Scientist: This site mixes acidic and basic side chains with hydrophobic patches, so a binder has to cover the greasy parts while accommodating both kinds of charge. The target is NADH dehydrogenase [ubiquinone] 1 alpha subcomplex assembly factor 3 from Rhodobacterales.

Target sequence: MEINEVSFNGQPPVDSYGPGFFRVSNIIHKGALFLTLKGSIDWTGLDDLAAIIENKDDYDVVFIGMGKEISPLPKAISNRLEKAGVPFEVMNSPSACRTYNVLLSEERRVGLAVLPI

Starting antibody Fv: VH: EVQLVESGGGLVQPGGSLRLSCAASGFTSSKYFMHWVRQAPGKGLEWVASIYSDGSRTYYADSVKGRFTISADTSKNTAYLQMNSLRAEDTAVYYCARGGDPGSYFLYMAYWGQGTLVTVSS VL: DIQMTQSPSSLSASVGDRVTITCRASQSVEILLAWYQQKPGKAPKLLIYSASRLQSGVPSRFSGSRSGTDFTLTISSLQPEDFATYYCQQSFRSSYTFGEGTKVEIK

Structure prediction before any mutation:
Amino acid sequence: MEINEVSFNGQPPVDSYGPGFFRVSNIIHKGALFLTLKGSIDWTGLDDLAAIIENKDDYDVVFIGMGKEISPLPKAISNRLEKAGVPFEVMNSPSACRTYNVLLSEERRVGLAVLPI
Amino acid sequence: EVQLVESGGGLVQPGGSLRLSCAASGFTSSKYFMHWVRQAPGKGLEWVASIYSDGSRTYYADSVKGRFTISADTSKNTAYLQMNSLRAEDTAVYYCARGGDPGSYFLYMAYWGQGTLVTVSS
Amino acid sequence: DIQMTQSPSSLSASVGDRVTITCRASQSVEILLAWYQQKPGKAPKLLIYSASRLQSGVPSRFSGSRSGTDFTLTISSLQPEDFATYYCQQSFRSSYTFGEGTKVEIK
């Protein structure tokens, strides 16, 4: 089965999302989701910046989804990511998923780190 | 003291070729995209091409595909735009630009050179 | 293709005026929109990125906002140095698209 998601390095798009979950490759992921060219990476959310930092070479930008509504990234977190050289953009989680899918389909090297709605 | 310097512009006949250079200095990150953006006299801005700093990934506007080639020399922090089969509508000031550190590497053009003029006229 | 339609194409205003410039995308670009300022004979300068975030070193009188596919650049109190042409730019699709520009003239 293929929609056009067999793209850059086999990296999957987000199929759907709802309260508390994301669907990726027809698998339900409860809670937070972190996707790179390596696929789904174990990630508990913004308490785990190490996972984002350790994988920064897998993407040219990571889209950070802050949940249901647009919310700024806490300054301490953004400072730490900037100091570590992590390229990121912040938006609400629905927008982050849609942006990730579109840029992935354009063969851009993107990551997705989203909190559930 | 971040700087981008374009060179290589000039007058060329239709069907001719020209090679532009963009030398970068003062940047510390090795992970970035370099862009070419052009502006025809009295007109707006038009994106032309982009390259990842290690040369591995390139992107082109439809208007230049097959005629222009973007390349990079990572040892010199320099990007190049080889322009072949030039047409009158390619007449423009050509700017190089790049994203900021970190973040938005290919999304936004935080730094710009001063441009080099290319005139395609018989 | 995503088209970016700017309006107005030009405007004149007095120092101290509040100025608004709009940019409409032909389809969603989410928040991946930037605003640039270009003065005559100079390279563009990034003002706003991610629709509403102010670039470092840009005066706080500049702001950006989004309503769906409509984006607005606002100058809260126009200064003489703000005479320039302003461009929006989307980066949601791989081919970056600039608006046609809005020329701001000081009366």
């Amino acid at each position: 089965m293929e929609i056009n998601e067999v793209s850059f390095n086999g990296q999957p798009p987000v199929d759907s999302y709802g309260p508390g979950f994301f669907r990726v490759s027809n698998i339900i992921h409860k809670g937070a989701l972190f996707l790179t060219l390596k696929g789904s990476i174990d990630w508990t959310g913004l308490d785990d910046l190490a996972a984002i930092i350790e994988n920064k070479d897998d993407y040219d930008v990571v889209f950070i989804g802050m949940g249901k509504e647009i919310s700024p990234l806490p300054k301490a977190i953004s400072n730490r990511l900037e100091k570590a050289g992590v390229p990121f953009e912040v938006m609400n989680s629905p927008s982050a998923c849609r942006t990730y899918n579109v840029l992935l389909s354009e063969e851009r090297r993107v990551g997705l780190a989203v909190l559930p709605i | 003291e971040v700087q981008l310097v374009e060179s290589g512009g000039g007058l060329v006949q239709p069907g001719g070729s020209l090679r532009l250079s963009c030398a970068a200095s003062g940047f510390t990150s090795s992970k970035y995209f370099m862009h070419w953006v052009r502006q025809a006299p009295g007109k707006g801005l038009e994106w032309v091409a982009s390259i990842y700093s290690d040369g591995s990934r390139t992107y082109y506007a439809d208007s230049v595909k097959g005629r222009f080639t973007i390349s990079a020399d990572t040892s010199k922090n320099t990007a190049y735009l080889q322009m072949n089969s030039l047409r009158a509508e390619d007449t423009a000031v050509y700017y190089c630009a790049r994203g900021g550190d970190p973040g938005s590497y290919f999304l936004y053009m935080a730094y710009w050179g001063q441009g080099t003029l290319v005139t395609v006229s018989s | 293709d995503i088209q970016m339609t700017q309006s107005p194409s030009s405007l004149s205003a007095s120092v101290g005026d509040r100025v608004t410039i709009t940019c409409r995308a032909s389809q969603s670009v989410e928040i991946l929109l930037a605003w640039y300022q270009q003065k005559p004979g100079k390279a563009p300068k990034l003002l706003i990125y991610s629709a509403s975030r102010l670039q470092s070193g840009v005066p706080s009188r500049f702001s950006g906002s989004r309503s769906g596919t409509d984006f607005t650049l606002t100058i809260s109190s126009l200064q003489p140095e703000d005479f320039a042409t302003y461009y929006c730019q989307q980066s949601f699709r791989s081919s970056y698209t600039f608006g046609e520009g809005t020329k701001v003239e000081i009366k």

Colleague: Every structure and outcome here is computed, and none is measured. HC and LC mark the binder's heavy and light chains, with numbering sequential along each chain.

Scientist: I'm tempted to skip the mutant with HC Asp101 to Tyr, HC Pro102 to Val and LC Ser94 to Ala. Would I miss a better binder?

Colleague: Yes, it is predicted to bind better, and becomes the working design. LC Ala94 gives up serine's side-chain hydrogen bond to target Glu106 but keeps the backbone one, while the LC Ser91 and Phe92 backbones gain bonds to target Arg108. The swapped CDR-H3 residues make little contact, and no single swap can take the credit.

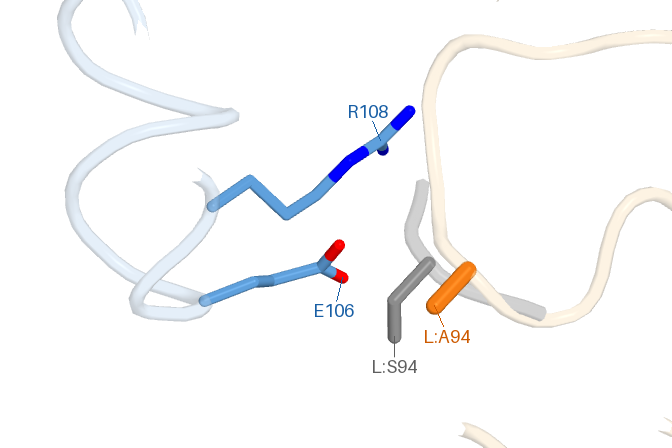
LC Ser94 to Ala, with the old side chain gray, the new one orange, and target Glu106 and Arg108 blue. Dashes in these pictures mark polar contacts in a single prediction; only those that persist from model to model count as bonds in the text.

Scientist: True or false: LC Ser91 to Ala with LC Phe92 to Trp leaves binding about equal?

Colleague: False; predicted binding is far worse. Both positions keep their contacts, but LC Leu32 loses target Thr99 and LC Arg93 loses target Val102. The larger ring may displace its neighbours from that helix.

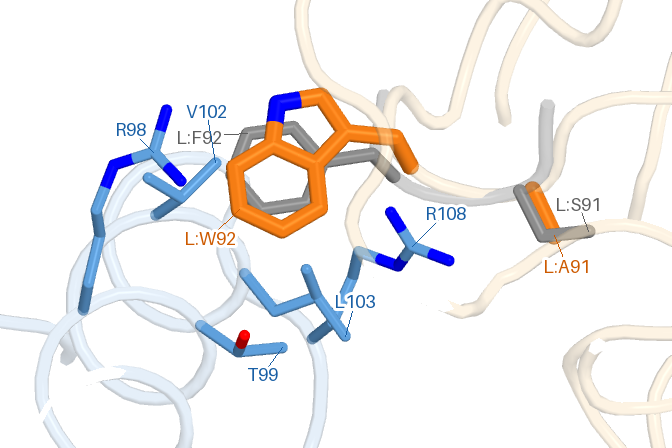
LC Phe92 to Trp and Ser91 to Ala, with target Thr99, Val102 and Arg108.

Scientist: Is the binder improved by HC Lys31 to Arg plus LC Tyr96 to Arg?

Colleague: It appears so in the predictions, and both swaps join the working design. In CDR-H1, lysine only grazes the target, whereas arginine forms salt bridges with target Asp57 and Asp60 and hydrogen bonds to the backbone of Lys56, Asp57 and Tyr59. Its broad guanidinium group suits such clustered oxygens. That plausibly outweighs placing it near target Arg109, and LC Arg96 near target Arg108.

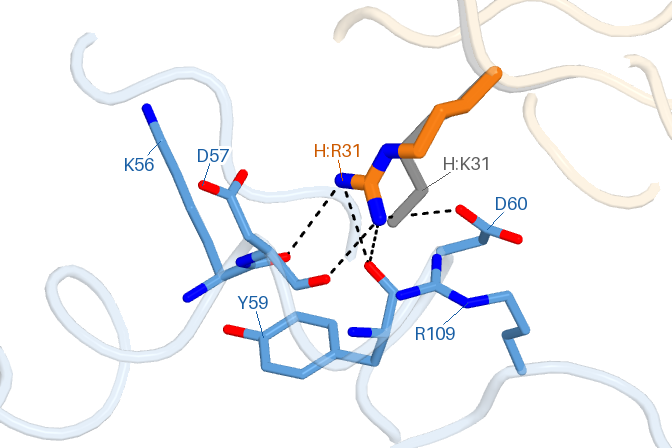
HC Lys31 to Arg by target Lys56, Asp57, Tyr59 and Asp60, with the old binder laid onto the new pose.

Scientist: Would dropping HC Gly103 to Asp with HC Phe106 to Trp cost me a better binder?

Colleague: No, computed binding declines. HC Trp106 adds a hydrogen bond to the target's Asp60 backbone and contact with Val61, while HC Asp103 merely brushes target Pro87. However, HC Arg31 loses its bond to the target's Asp57 backbone, and HC Leu107 leaves target Phe63. The local gains seem to cost more elsewhere.

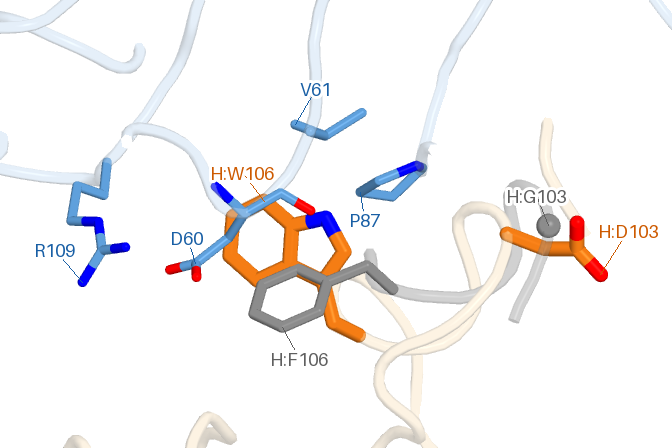
HC Phe106 to Trp and Gly103 to Asp, with target Asp60, Val61 and Pro87.

Scientist: Suppose I claim that HC Tyr101 to Asp with HC Tyr105 to Asn binds about like the working design.

Colleague: True, as modelled, so the working design stays. HC position 101 loses its contact with target Pro87, and position 105 has no lasting partner either way. Neither ring looks essential.

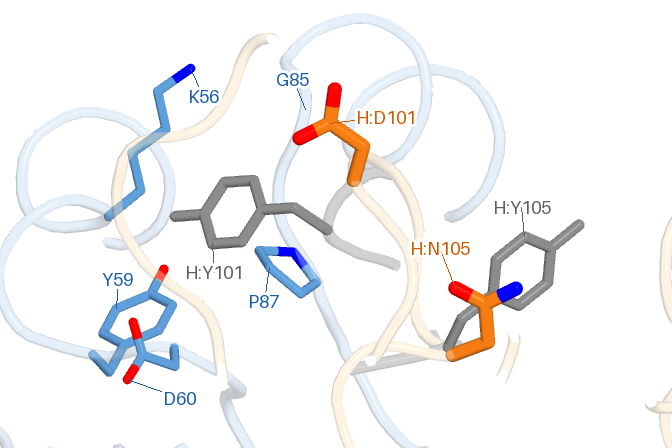
HC Tyr101 to Asp and Tyr105 to Asn, with target Asp60, Gly85 and Pro87.

Scientist: Does HC Leu107 to Trp with LC Glu30 to Asp help?

Colleague: Apparently not; predicted binding worsens. The tryptophan keeps target Val61 but trades Phe63 for Leu103 and Val110. In CDR-L1, aspartate still bonds to target Ser95 but loses the Arg98 salt bridge, perhaps because it is a carbon shorter. Either swap could be responsible.

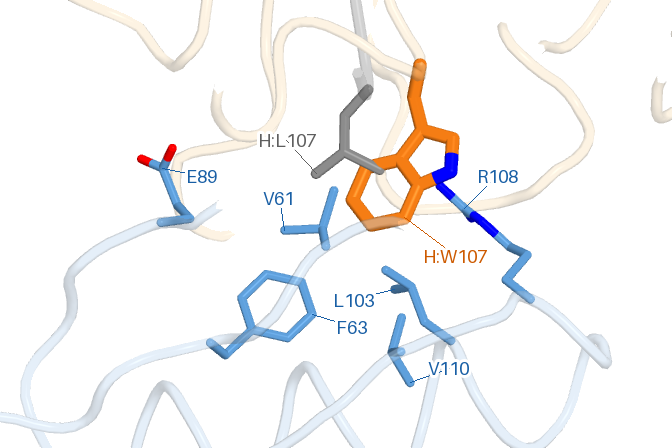
HC Leu107 to Trp among target Val61, Phe63, Leu103 and Val110.

Scientist: If I leave out HC Ser104 to Pro with LC Arg93 to Ser, do I miss an improvement?

Colleague: No, binding is expected to fall sharply. LC Arg93 lays its long side chain against target Val102 and pairs its charge with Glu106; serine does neither. HC Pro104 only skims the surface, though it could also constrain CDR-H3.

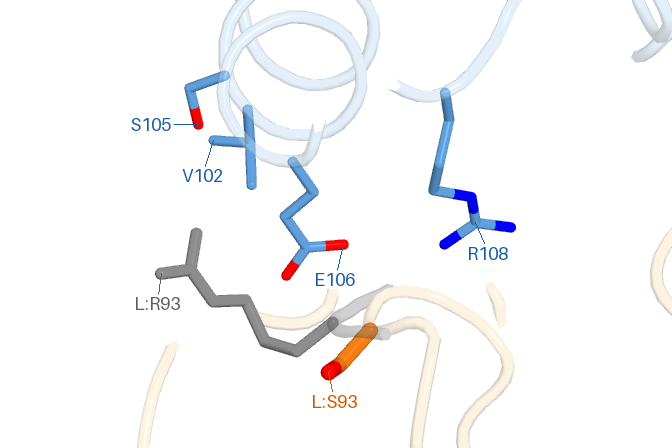
LC Arg93 to Ser beside target Val102, Glu106 and Arg108.

Scientist: True or false: HC Arg57 to Phe with LC Arg96 to Lys roughly matches the working design?

Colleague: False; it is predicted to bind far worse. HC Arg57 bonds to the target's Glu107 backbone and rests against Arg109, and a phenyl ring cannot donate that bond. LC Lys96 retains the positive charge. The mutant has no reliable placement, so its contacts are unknown.

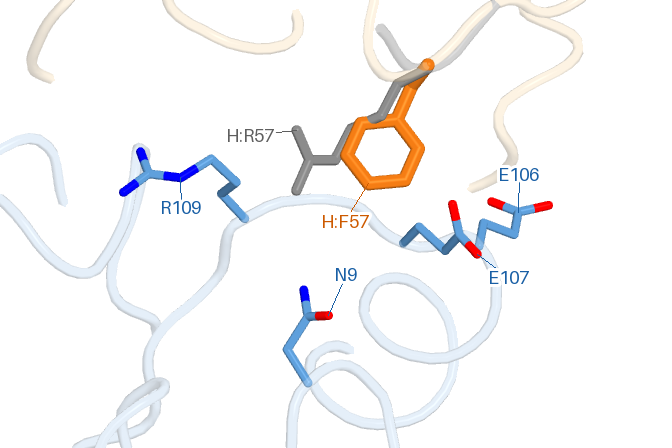
HC Arg57 to Phe by target Glu107 and Arg109, with the mutant laid onto the earlier design's pose.

Scientist: Is anything gained from HC Arg31 to Val, LC Glu30 to Thr and LC Ser91 to Thr?

Colleague: It seems not; modelled binding is much weaker. HC Val31 loses the salt bridges to target Asp57 and Asp60, and LC Thr30 loses the one to target Arg98. LC Thr91 keeps its backbone bond, so the missing charge pairs are the likelier cause.

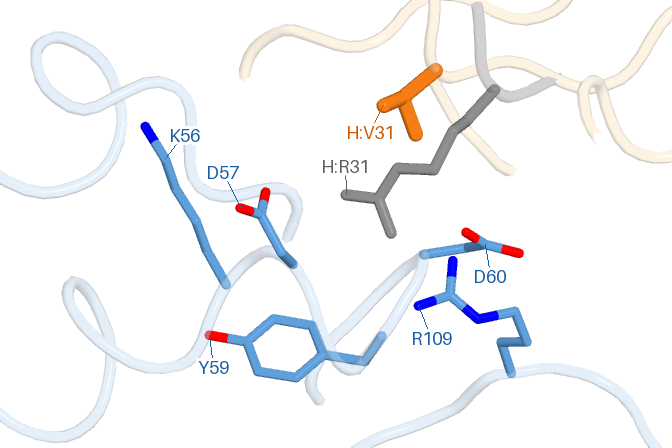
HC Arg31 to Val near target Asp57, Tyr59 and Asp60.

Scientist: I might drop HC Arg31 to Tyr, HC Tyr101 to Phe and LC Ser91 to Ile. Am I passing over a better mutant?

Colleague: No, predicted binding drops steeply. Tyrosine cannot replace arginine's charge beside the target's aspartates, and isoleucine might crowd CDR-L3 near target Arg108. The complex is too uncertain to confirm either idea.

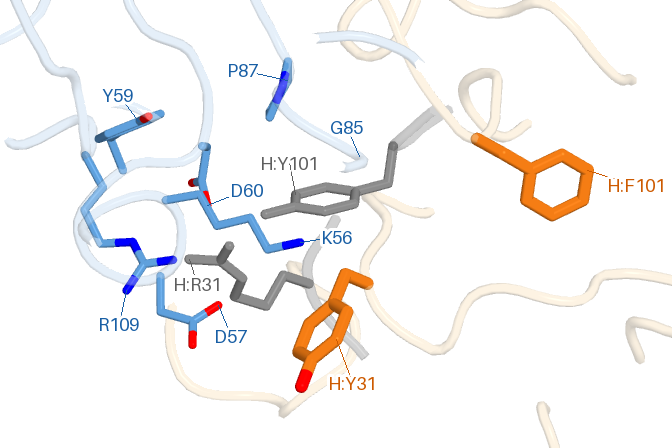
HC Arg31 to Tyr and Tyr101 to Phe, with target Asp57, Asp60 and Pro87.

Scientist: Claim: HC Ser104 to Leu, LC Ser50 to Tyr and LC Arg93 to Tyr together make little difference.

Colleague: False; computed binding is far poorer, with no trustworthy arrangement. Both serines sit by target Glu89, which LC Ser50 hydrogen-bonds, so bulky replacements may not fit. Tyrosine also cannot supply LC Arg93's salt bridge to target Glu106.

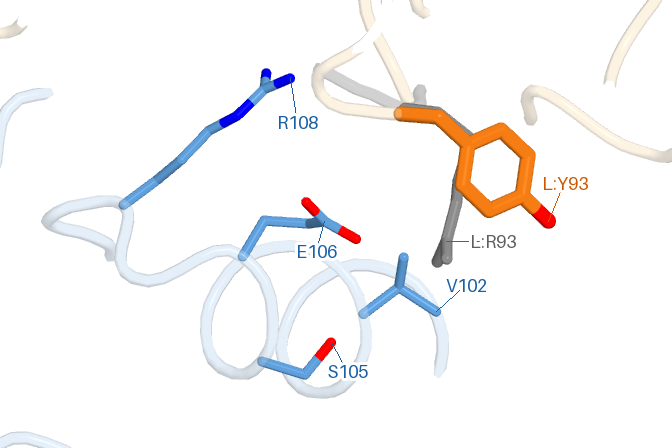
LC Arg93 to Tyr beside target Val102 and Glu106.

Scientist: Do HC Arg31 to Trp, HC Tyr101 to Trp and LC Arg93 to Val improve the binder?

Colleague: It appears not; expected binding is much worse. The new contacts cannot be read with confidence, but the arginines serving target Asp57, Asp60 and Glu106 are gone. Hydrophobic side chains are probably poor substitutes against those acids.

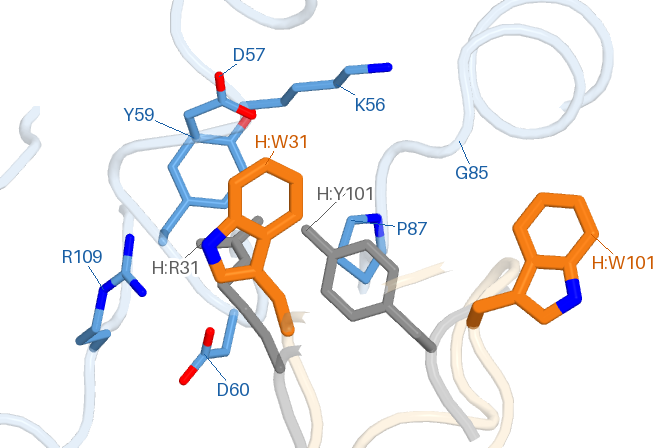
HC Arg31 to Trp and Tyr101 to Trp, with target Asp57, Asp60 and Pro87.

Scientist: Would I lose a better binder by discarding HC Tyr52 to Asp, HC Tyr108 to Asp and LC Ser50 to Asp?

Colleague: No, predicted binding declines greatly. HC Tyr52, in CDR-H2, lies against target Asp60 and Arg109 and hydrogen-bonds both, while the other positions neighbour target Glu89. The added carboxylates may repel those acids, although the mutant's position is unresolved.

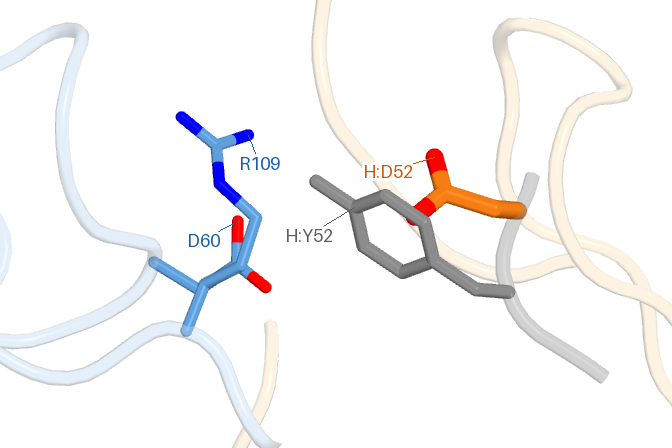
HC Tyr52 to Asp with target Asp60 and Arg109.

Scientist: True or false: HC Tyr105 to Lys with HC Met109 to Leu binds about as well as the working design?

Colleague: False; it is predicted to bind better, and both swaps are carried forward. Neither position holds a steady target contact before or after, so direct contacts don't explain it. Elsewhere, HC Ser104 settles against target Glu89 and LC Arg53 gains a salt bridge to it, suggesting an indirect adjustment through CDR-H3.

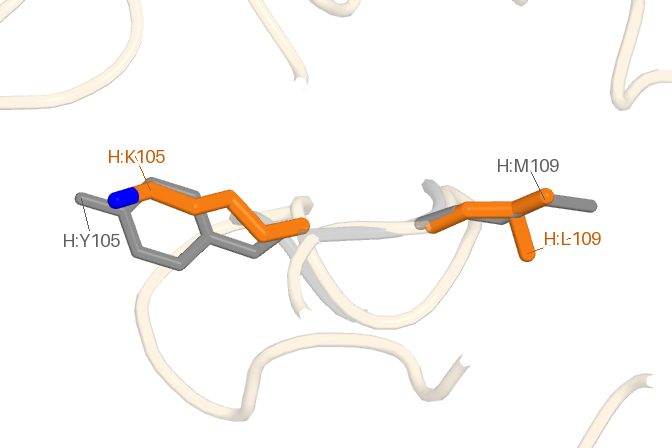
HC Tyr105 to Lys and Met109 to Leu, with no target residue close enough to draw.

Scientist: Is the binder improved by LC Ile31 to Ala, LC Phe92 to Tyr and LC Arg93 to Ser?

Colleague: Apparently not; modelled binding is far worse. LC Ala31 lets go of target Glu89 and Met91. LC Tyr92 keeps its helix contacts but loses the backbone bond to target Arg108, and LC Ser93 forfeits the salt bridge to target Glu106. The whole binder shifts, shedding HC contacts too.

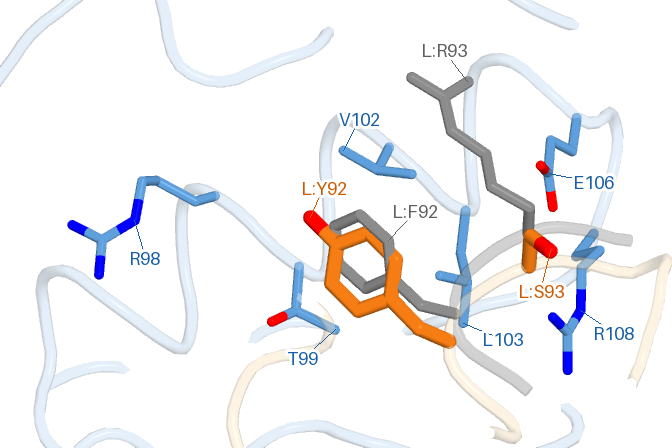
LC Phe92 to Tyr and Arg93 to Ser, with target Thr99, Val102, Glu106 and Arg108.

Scientist: Which design comes out best overall?

Colleague: The one carrying HC Arg31, Tyr101, Val102, Lys105 and Leu109 with LC Ala94 and Arg96. It is predicted to bind far better than the start, with a confidently modelled interface.

Final sequence: VH: EVQLVESGGGLVQPGGSLRLSCAASGFTSSRYFMHWVRQAPGKGLEWVASIYSDGSRTYYADSVKGRFTISADTSKNTAYLQMNSLRAEDTAVYYCARGGYVGSKFLYLAYWGQGTLVTVSS VL: DIQMTQSPSSLSASVGDRVTITCRASQSVEILLAWYQQKPGKAPKLLIYSASRLQSGVPSRFSGSRSGTDFTLTISSLQPEDFATYYCQQSFRASRTFGEGTKVEIK

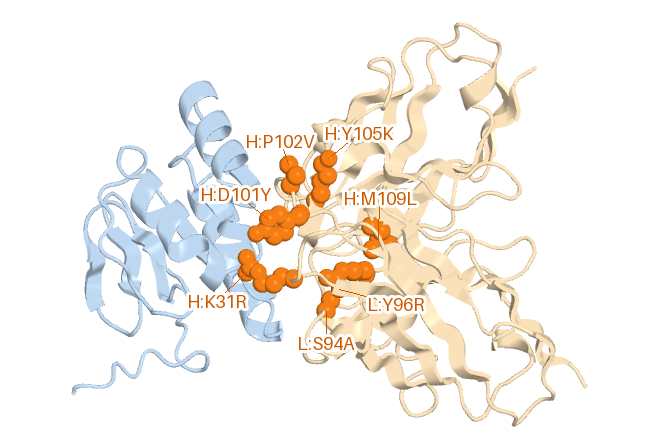
The final complex, with the target pale blue, the binder pale orange, and side chains that differ from the start as orange spheres.

Scientist: So what does this target want from a binder?

Colleague: The predictions favor long, complementary charged side chains: HC Arg31 for target Asp57 and Asp60, LC Arg93 for target Glu106, and LC Glu30 for target Arg98. Around target Glu89, they favor small hydrogen-bonding residues at HC Ser104 and LC Ser50, supported by LC Arg53. HC Tyr52 and Arg57 supply hydrogen bonds around target Arg109, and the CDR-L3 backbone holds target Glu106 and Arg108.

The hydrophobic patches appear to suit moderate bulk: HC Leu107 on target Val61 and Phe63, LC Ile31 on target Met91, and LC Phe92 on target Thr99 and Val102.

The predictions discourage removing or shortening the charged partners, adding acids beside target Asp60 or Glu89, and enlarging established contacts to tryptophan. Because every mutant combines swaps, each preference for a single position remains an inference.